# Side-chain replacements in a minibinder against a Colletotrichum EthD domain-containing protein

The surface that the binder covers on its target, an EthD domain-containing protein from Colletotrichum, is mostly helical, with smaller contributions from strands and loops. It combines small alanine side chains and larger nonpolar groups with several polar and charged residues. The binder is a helical miniprotein of 94 residues.

Target sequence, which may represent one domain of the protein: MSYRMLIFLHRKEGLSHAEFKDHYENVHVPLTKELTGSLFPMLHSRRYIARSPDDGKPMVLAGAKGEDEADAVVEVAFKDEAAAQAFFAATNSGEAMERLKKDNEQFLNWEKLRILKISEVCETRGDS

Starting binder sequence: MTEAEREFARAVKPHVSRDEFNWFLFNLRIYGLSSREIRRIARGVRMVKRDAEDARREIEEVLREHKAGVGVPEEHAEDFAQGFARMLVEAARR

The predicted pose of the binder on its target:
Amino acid sequence: MSYRMLIFLHRKEGLSHAEFKDHYENVHVPLTKELTGSLFPMLHSRRYIARSPDDGKPMVLAGAKGEDEADAVVEVAFKDEAAAQAFFAATNSGEAMERLKKDNEQFLNWEKLRILKISEVCETRGDS
Amino acid sequence: MTEAEREFARAVKPHVSRDEFNWFLFNLRIYGLSSREIRRIARGVRMVKRDAEDARREIEEVLREHKAGVGVPEEHAEDFAQGFARMLVEAARR
């Protein structure tokens, strides 16, 4: 099965949610694709957490309010571990690493970054 | 953190910002290095002030040996090993 991870991202201090999303969608993801070519993950899913128009806080639909709600939850998938490691080898060395590290500093709070490995994905589809 | 990762942290943290350290730690974890491999890298970082080129070669060797077991394409694995080792050595020189 695929090699998958969930990434919990927090925006850089001072950015609005719109600015964070704009940078991720229009600058960071395209840059990553440019630098990695065919090594880019087969799935890069960005889920932006909805914010209340009234106060800008996360729209928590159930449960206790978390202290540090992520601004985006990202799923990344590769066909296997070797593909994932090739991608990280490409992004974590040379000019690519320097460009991506500099770009990360424009929109991310690295201190709050969390990455969890997904062991498997189980789905049930509704009837069609 | 594991004990090996704490050893790496003691070697690297004095030289880098918190964000830079988190970047290095992330790379150790995503690359899947064993405790033995992490401790060898930490030892290499501690050697930098004495002999930066020998430190670089040692760190590169650990990374090359690791990638042989995972199946990463040679050109990408070599670029990573050289780049990651260079970054650690440059950081430790600061």

On the target, the helical part of the site comprises Glu81, Ala82, Gln85, Ala86, Phe88, Ala89, Ala90, Asn92, Met97, Lys101, Trp110 and Glu111. Strands supply Tyr3, Ile115 and Lys117, and loops supply Leu39, Ser93 and Gly94.

All structures and effects on binding described here are computed rather than measured. Each mutant is built on the best design so far and compared with it. Initially that is the starting design, which the model cannot place on the target with confidence.

## D79N

In this binder, D79N is not predicted to alter binding. The replacement removes a negative charge from helix 5 while keeping the size of the side chain. Neither the Asp79 nor the Asn79 binder has a reliable position on the target, so there are no contacts to compare. The starting design is retained.

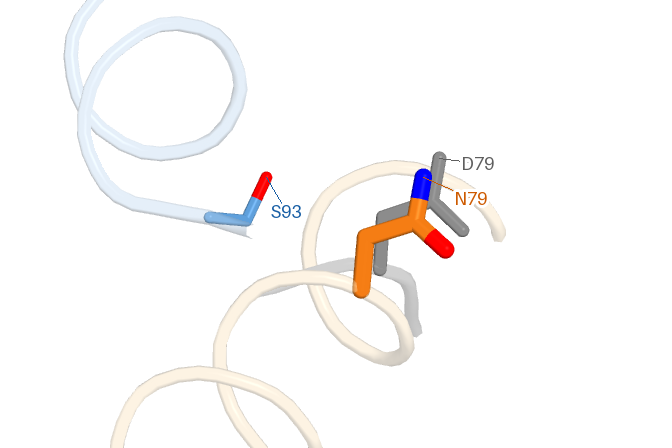
D79N is shown with target Ser93, with the old side chain in gray, the new one in orange and the target in blue. These views use one predicted model apiece and draw its polar contacts as dashes; only those that persist from model to model count as bonds in the text.

## F80L

If the binder acquires F80L, its complex with the target is expected to be less stable. Leucine keeps this helix 5 position nonpolar but lacks the broad ring of phenylalanine. Lost packing surface is a possible cause, although the docking is too uncertain in both designs to show it. Phe80 stays.

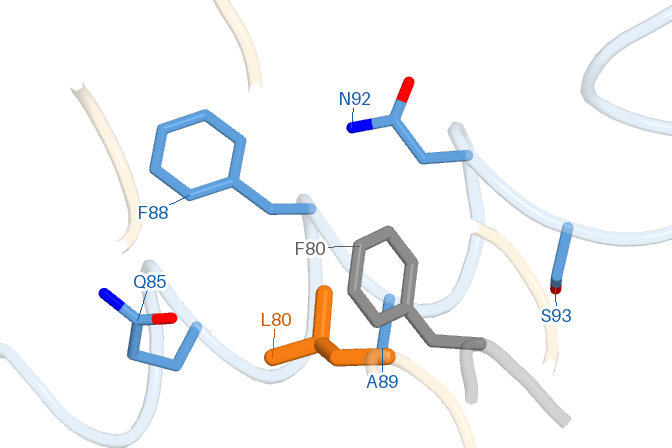
F80L is shown with target Gln85, Phe88, Ala89, Asn92 and Ser93.

## G71S and F80V

With G71S and F80V, the binder is predicted to hold the target less firmly. Serine replaces a flexible loop glycine, and valine puts a short, branched side chain in place of the ring on helix 5. No dependable contacts are available, and this mutant alone cannot divide the loss between the replacements. Neither is kept.

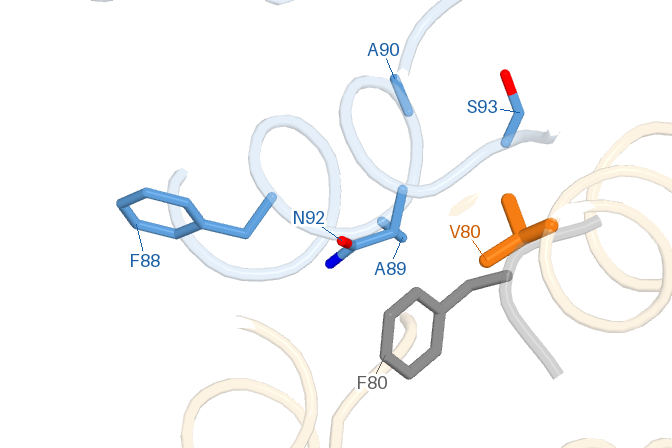
F80V is shown with target Phe88, Ala89, Ala90, Asn92 and Ser93.

## M87W

The computed effect of M87W is to leave binding as it is. A bulky indole replaces the flexible methionine side chain on helix 5, yet the placement of the binder remains unresolved. Added aromatic surface here appears insufficient to define an interface, and Met87 is retained.

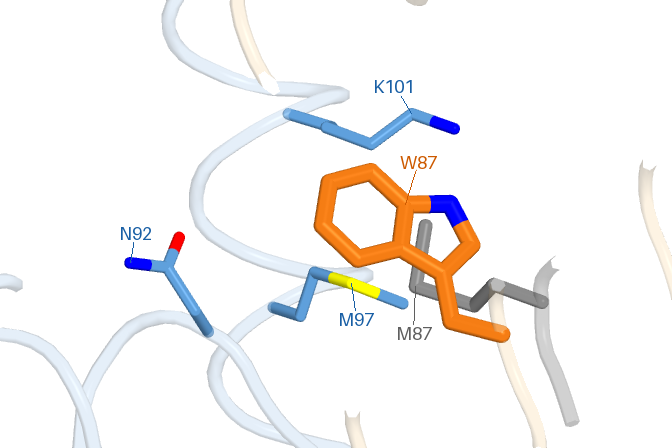
M87W is shown with target Asn92, Met97 and Lys101.

## F80V

By the model's reckoning, the F80V mutant is a weaker binder than the best design so far. Valine at this helix 5 position is therefore enough to cause a loss without G71S. The geometry of the complex is again uncertain, but the leucine and valine results together suggest that position 80 needs size or aromatic character as well as a nonpolar surface. The starting design remains in place.

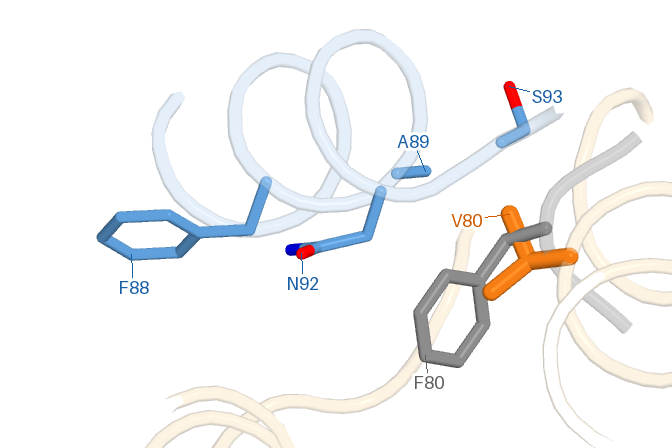
F80V is shown with target Phe88, Ala89, Asn92 and Ser93.

## R18V and I30V

In this binder, R18V and I30V together make no appreciable difference to predicted binding. Both lie in helix 2, where the first removes a positive charge and the second shortens a nonpolar side chain by one carbon. The binder still has no well-defined position, and opposing effects of the two cannot be excluded. The pair is not carried forward.

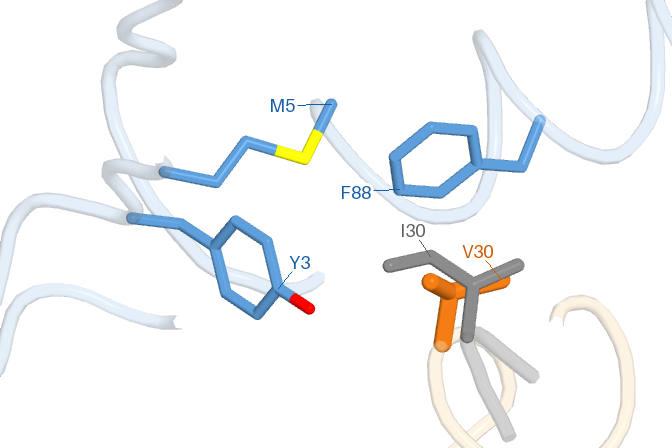
I30V is shown with target Tyr3, Met5 and Phe88.

## G32E

Once the binder acquires G32E, the modelled complex is more stable. The binder also adopts a confident position on the target for the first time. Glycine offers no side chain at this loop position, whereas Glu32 forms a hydrogen bond with target Tyr3 and lies against target Lys117, making a salt bridge with it.

These pairings plausibly fix the binder against the strands of the target, and they seem to outweigh any repulsion from the nearby target Glu81. The G32E mutant becomes the best design so far.

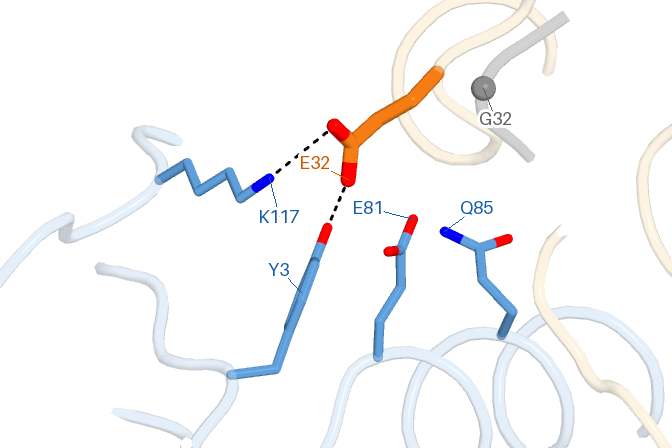
G32E is shown with target Tyr3, Glu81, Gln85 and Lys117.

## I30Q

With I30Q, the binder is expected to hold the target far less firmly. In the best design so far, Ile30 on helix 2 rests against target Phe88 and Ile115, and its backbone forms a hydrogen bond with target Gln85. With glutamine there, the model can no longer dock the binder reliably.

The likely cause is a polar amide pressed against a hydrophobic patch that offers it little in exchange for lost water. The earlier valine replacement kept this position nonpolar, although it was tested alongside R18V and in a poorly placed binder. Ile30 stays.

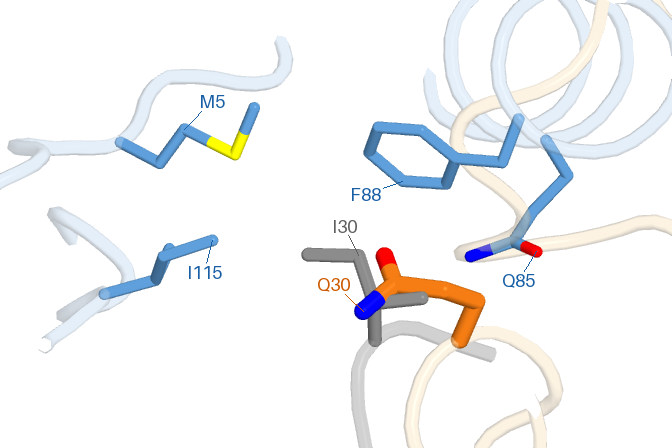
I30Q is shown with target Met5, Gln85, Phe88 and Ile115, with the mutant superimposed on the earlier design's pose.

## Y31L

The predicted effect of Y31L is to leave binding about where it is. Tyr31 on helix 2 lies against target Phe88, while the smaller Leu31 only grazes target Gln85. Elsewhere, binder Lys67 gains a hydrogen bond to the backbone of target Gln85, and binder Phe80 gains contact with target Asn92. These gains may offset the lost ring contact. The replacement is not adopted.

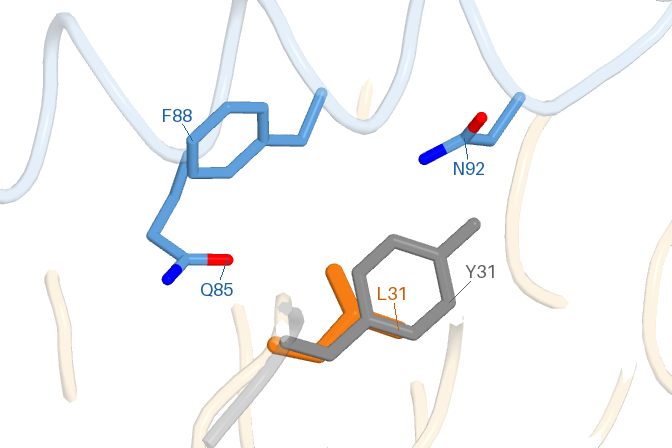
Y31L is shown with target Gln85, Phe88 and Asn92.

## V72S

By the model's estimate, the V72S mutant is a much weaker binder than the best design so far. Val72 sits in a binder loop and fits against target Gln85 and Ala86. With the smaller, polar serine, the complex loses its well-defined arrangement. Valine probably acts as a compact nonpolar anchor that holds this loop on the target helix, and it is retained.

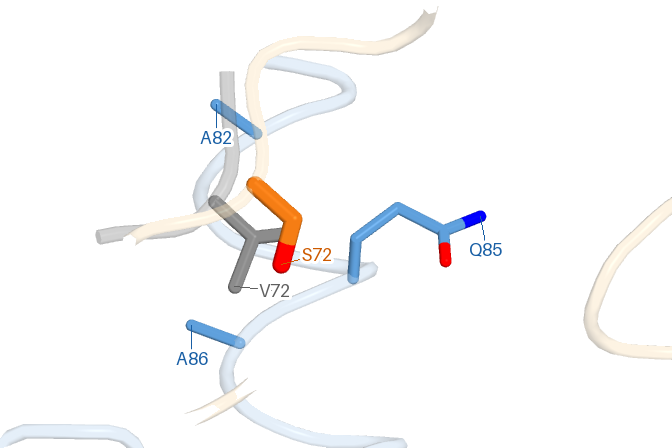
V72S is shown with target Ala82, Gln85 and Ala86.

## G83D

In this binder, G83D boosts predicted binding. Gly83 on helix 5 has no consistent contact with the target, whereas Asp83 meets target Ser93 and forms a hydrogen bond with the backbone of target Gly94. A carboxylate suits such a loop, where backbone amides can be free to donate hydrogen bonds. Replacing glycine may also steady the binder helix.

The contacts of helix 2 shift as well. Binder Tyr31 now lies against target Gln85, forms a backbone hydrogen bond with it as binder Ile30 loses its own, and bonds to the backbone of target Ala89. The gain may thus have both local and indirect sources. G83D joins G32E in the best design so far.

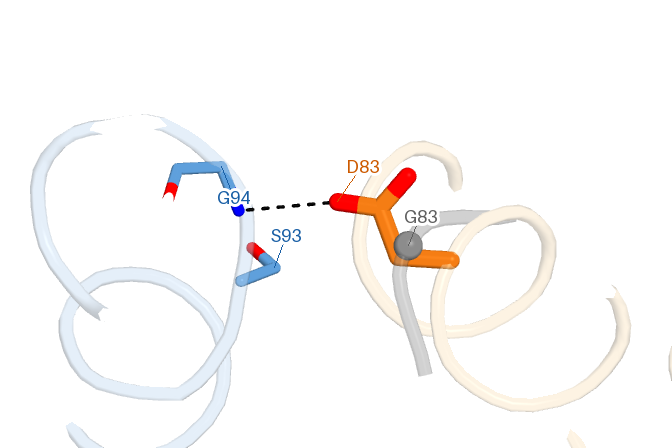
G83D is shown with target Ser93 and Gly94.

## Y31F and K67F

When the binder acquires Y31F and K67F, the complex is predicted to be far more stable. On helix 2, removing the Tyr31 hydroxyl gives up hydrogen bonds to the backbone of target Phe88 and Ala89. Phe31 keeps the backbone hydrogen bond to target Gln85 and the packing against Gln85 and Phe88, and it adds packing against Ala89. On helix 4, Lys67 forms a hydrogen bond with target Gln85, which Phe67 only brushes. Binder Val72 also loses contact with target Ala82, and binder His76 with target Ala86.

These contacts do not readily explain so large a gain. A plain phenyl ring may fit the nonpolar surface at target Phe88 and Ala89 better, but neither replacement is tested alone, so neither can be credited. Both are carried into the best design so far.

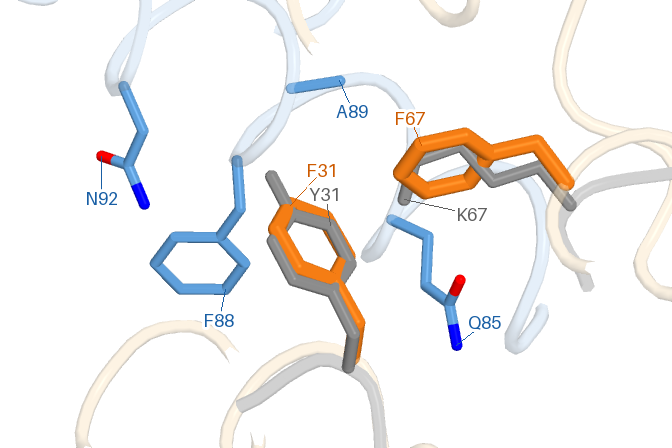
Y31F and K67F are shown with target Gln85, Phe88, Ala89 and Asn92.

## D19E

With D19E, the modelled binder holds the target just as firmly. Asp19 on helix 2 lies near target Glu111, which is also negatively charged. Glutamate lengthens the side chain but stays close to the same residue, so any repulsion presumably persists. Asp19 is retained.

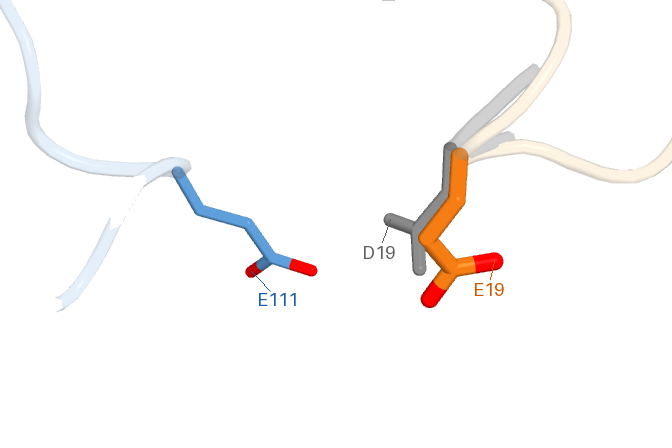
D19E is shown with target Glu111.

## D79S and F80Y

The joint effect of D79S and F80Y is to leave computed binding essentially unchanged. On helix 5, position 79 makes only marginal contact with target Ser93 as either aspartate or serine. Tyr80 covers target Ala89, Asn92 and Ser93 just as Phe80 does, although binder Phe26 and Ile30 lose contact with target Ile115.

Tolerance of tyrosine in this pair, set beside the earlier losses with leucine and valine, is consistent with a preference for an aromatic ring at position 80. Neither replacement is kept.

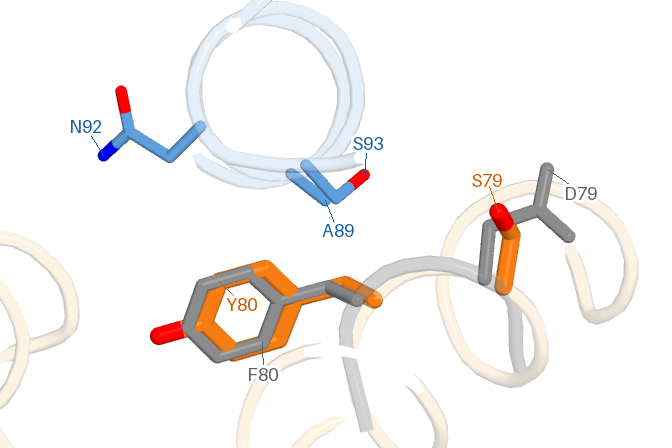
F80Y and D79S are shown with target Ala89, Asn92 and Ser93.

## M87A

According to the model, the M87A mutant binds about as well as the best design so far. Met87 on helix 5 touches target Met97, and the shorter alanine makes no lasting contact with the target. The packing between the methionines therefore appears to contribute little. The design keeps Met87.

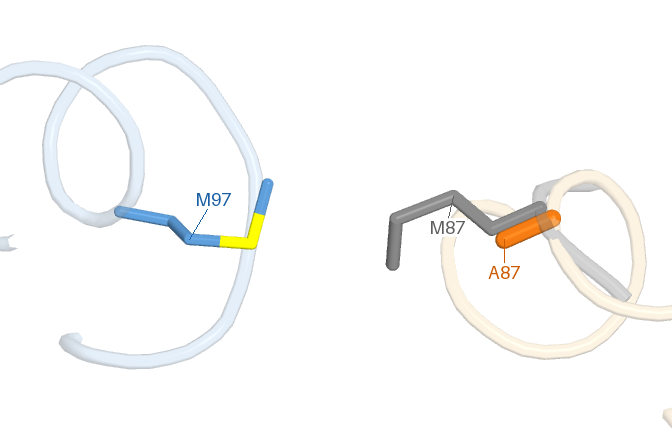
M87A is shown with target Met97.

## H76M

In this binder, H76M does not alter predicted binding. Histidine and methionine at this helix 5 position both lie against target Leu39, and in the mutant binder Val72 regains contact with target Ala82. Methionine is a natural nonpolar partner for leucine, but histidine seems to serve equally well here. His76 stays.

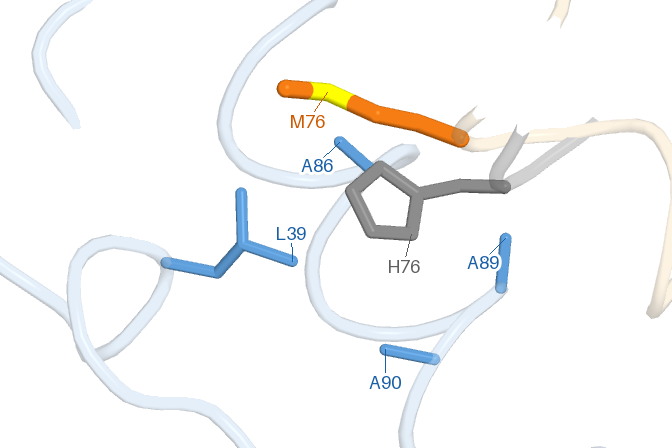
H76M is shown with target Leu39, Ala86, Ala89 and Ala90.

## M87K

If the binder acquires M87K, the complex is expected to be as stable as before. This helix 5 position exchanges packing against target Met97 for a salt bridge with target Glu98. Charge pairs often yield little when water competes for them, which may apply here. Since tryptophan and alanine are also neutral, the simplest reading is that position 87 has little influence on the interface. The replacement is not adopted.

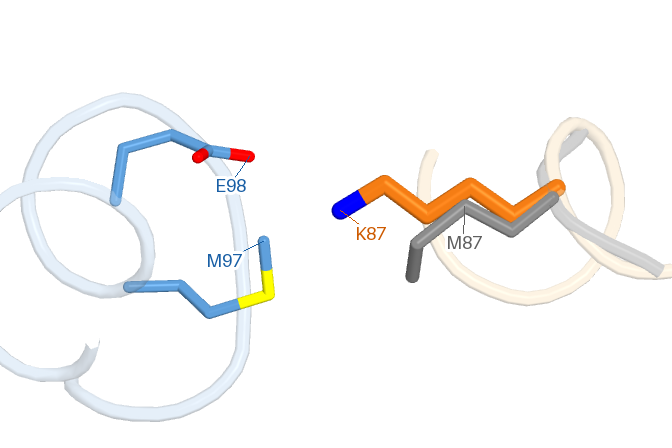
M87K is shown with target Met97 and Glu98.

## The resulting design

The best design overall carries Y31F, G32E, K67F and G83D. It is predicted to bind far better than the starting design, and its interface is modelled with confidence.

Final binder sequence: MTEAEREFARAVKPHVSRDEFNWFLFNLRIFELSSREIRRIARGVRMVKRDAEDARREIEEVLREHFAGVGVPEEHAEDFAQDFARMLVEAARR

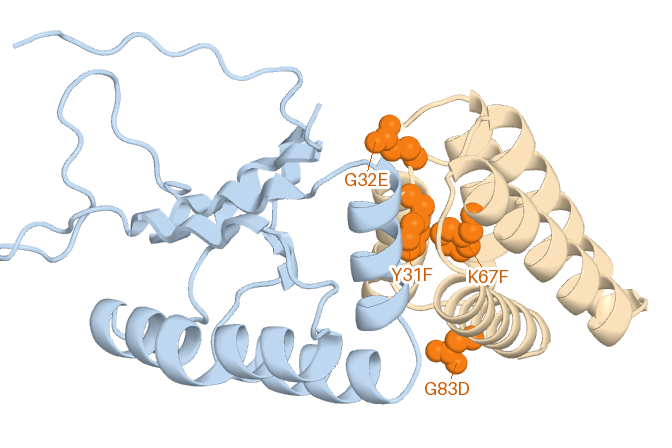
The final complex is shown with the target in pale blue, the binder in pale orange and the side chains that differ from the start as orange spheres.

## What this target wants from a binder

The predictions favor a nonpolar center laid over the target helix from Gln85 to Asn92. Binder position 30 calls for a hydrophobic side chain such as isoleucine against target Phe88 and Ile115, and position 72 for a compact one such as valine against target Gln85 and Ala86. Position 80 does best with an aromatic ring over target Ala89, Asn92 and Ser93. Phenylalanines at binder positions 31 and 67 are favored as a pair, with their separate contributions unknown.

Around this center, the predictions favor acidic side chains with specific partners: binder Glu32 with target Tyr3 and Lys117, and binder Asp83 with the target loop at Ser93 and Gly94.

The modelled interface also sets binder Trp23 against target Asn92, Met97, Lys101 and Trp110, binder Phe26 against target Trp110 and Ile115, and binder Val70 against target Glu81, Ala82 and Gln85. Binder Asn27 and His66 form hydrogen bonds with target Asn92 and Gln85, respectively. No mutant tests these binder positions, so their importance rests on the model's geometry alone.

The replacements tried at binder positions 19, 76, 79 and 87 change predicted binding little, even when one adds a salt bridge. The predictions argue against smaller aliphatic side chains at position 80 and, most strongly, against polar replacements such as glutamine at position 30 or serine at position 72.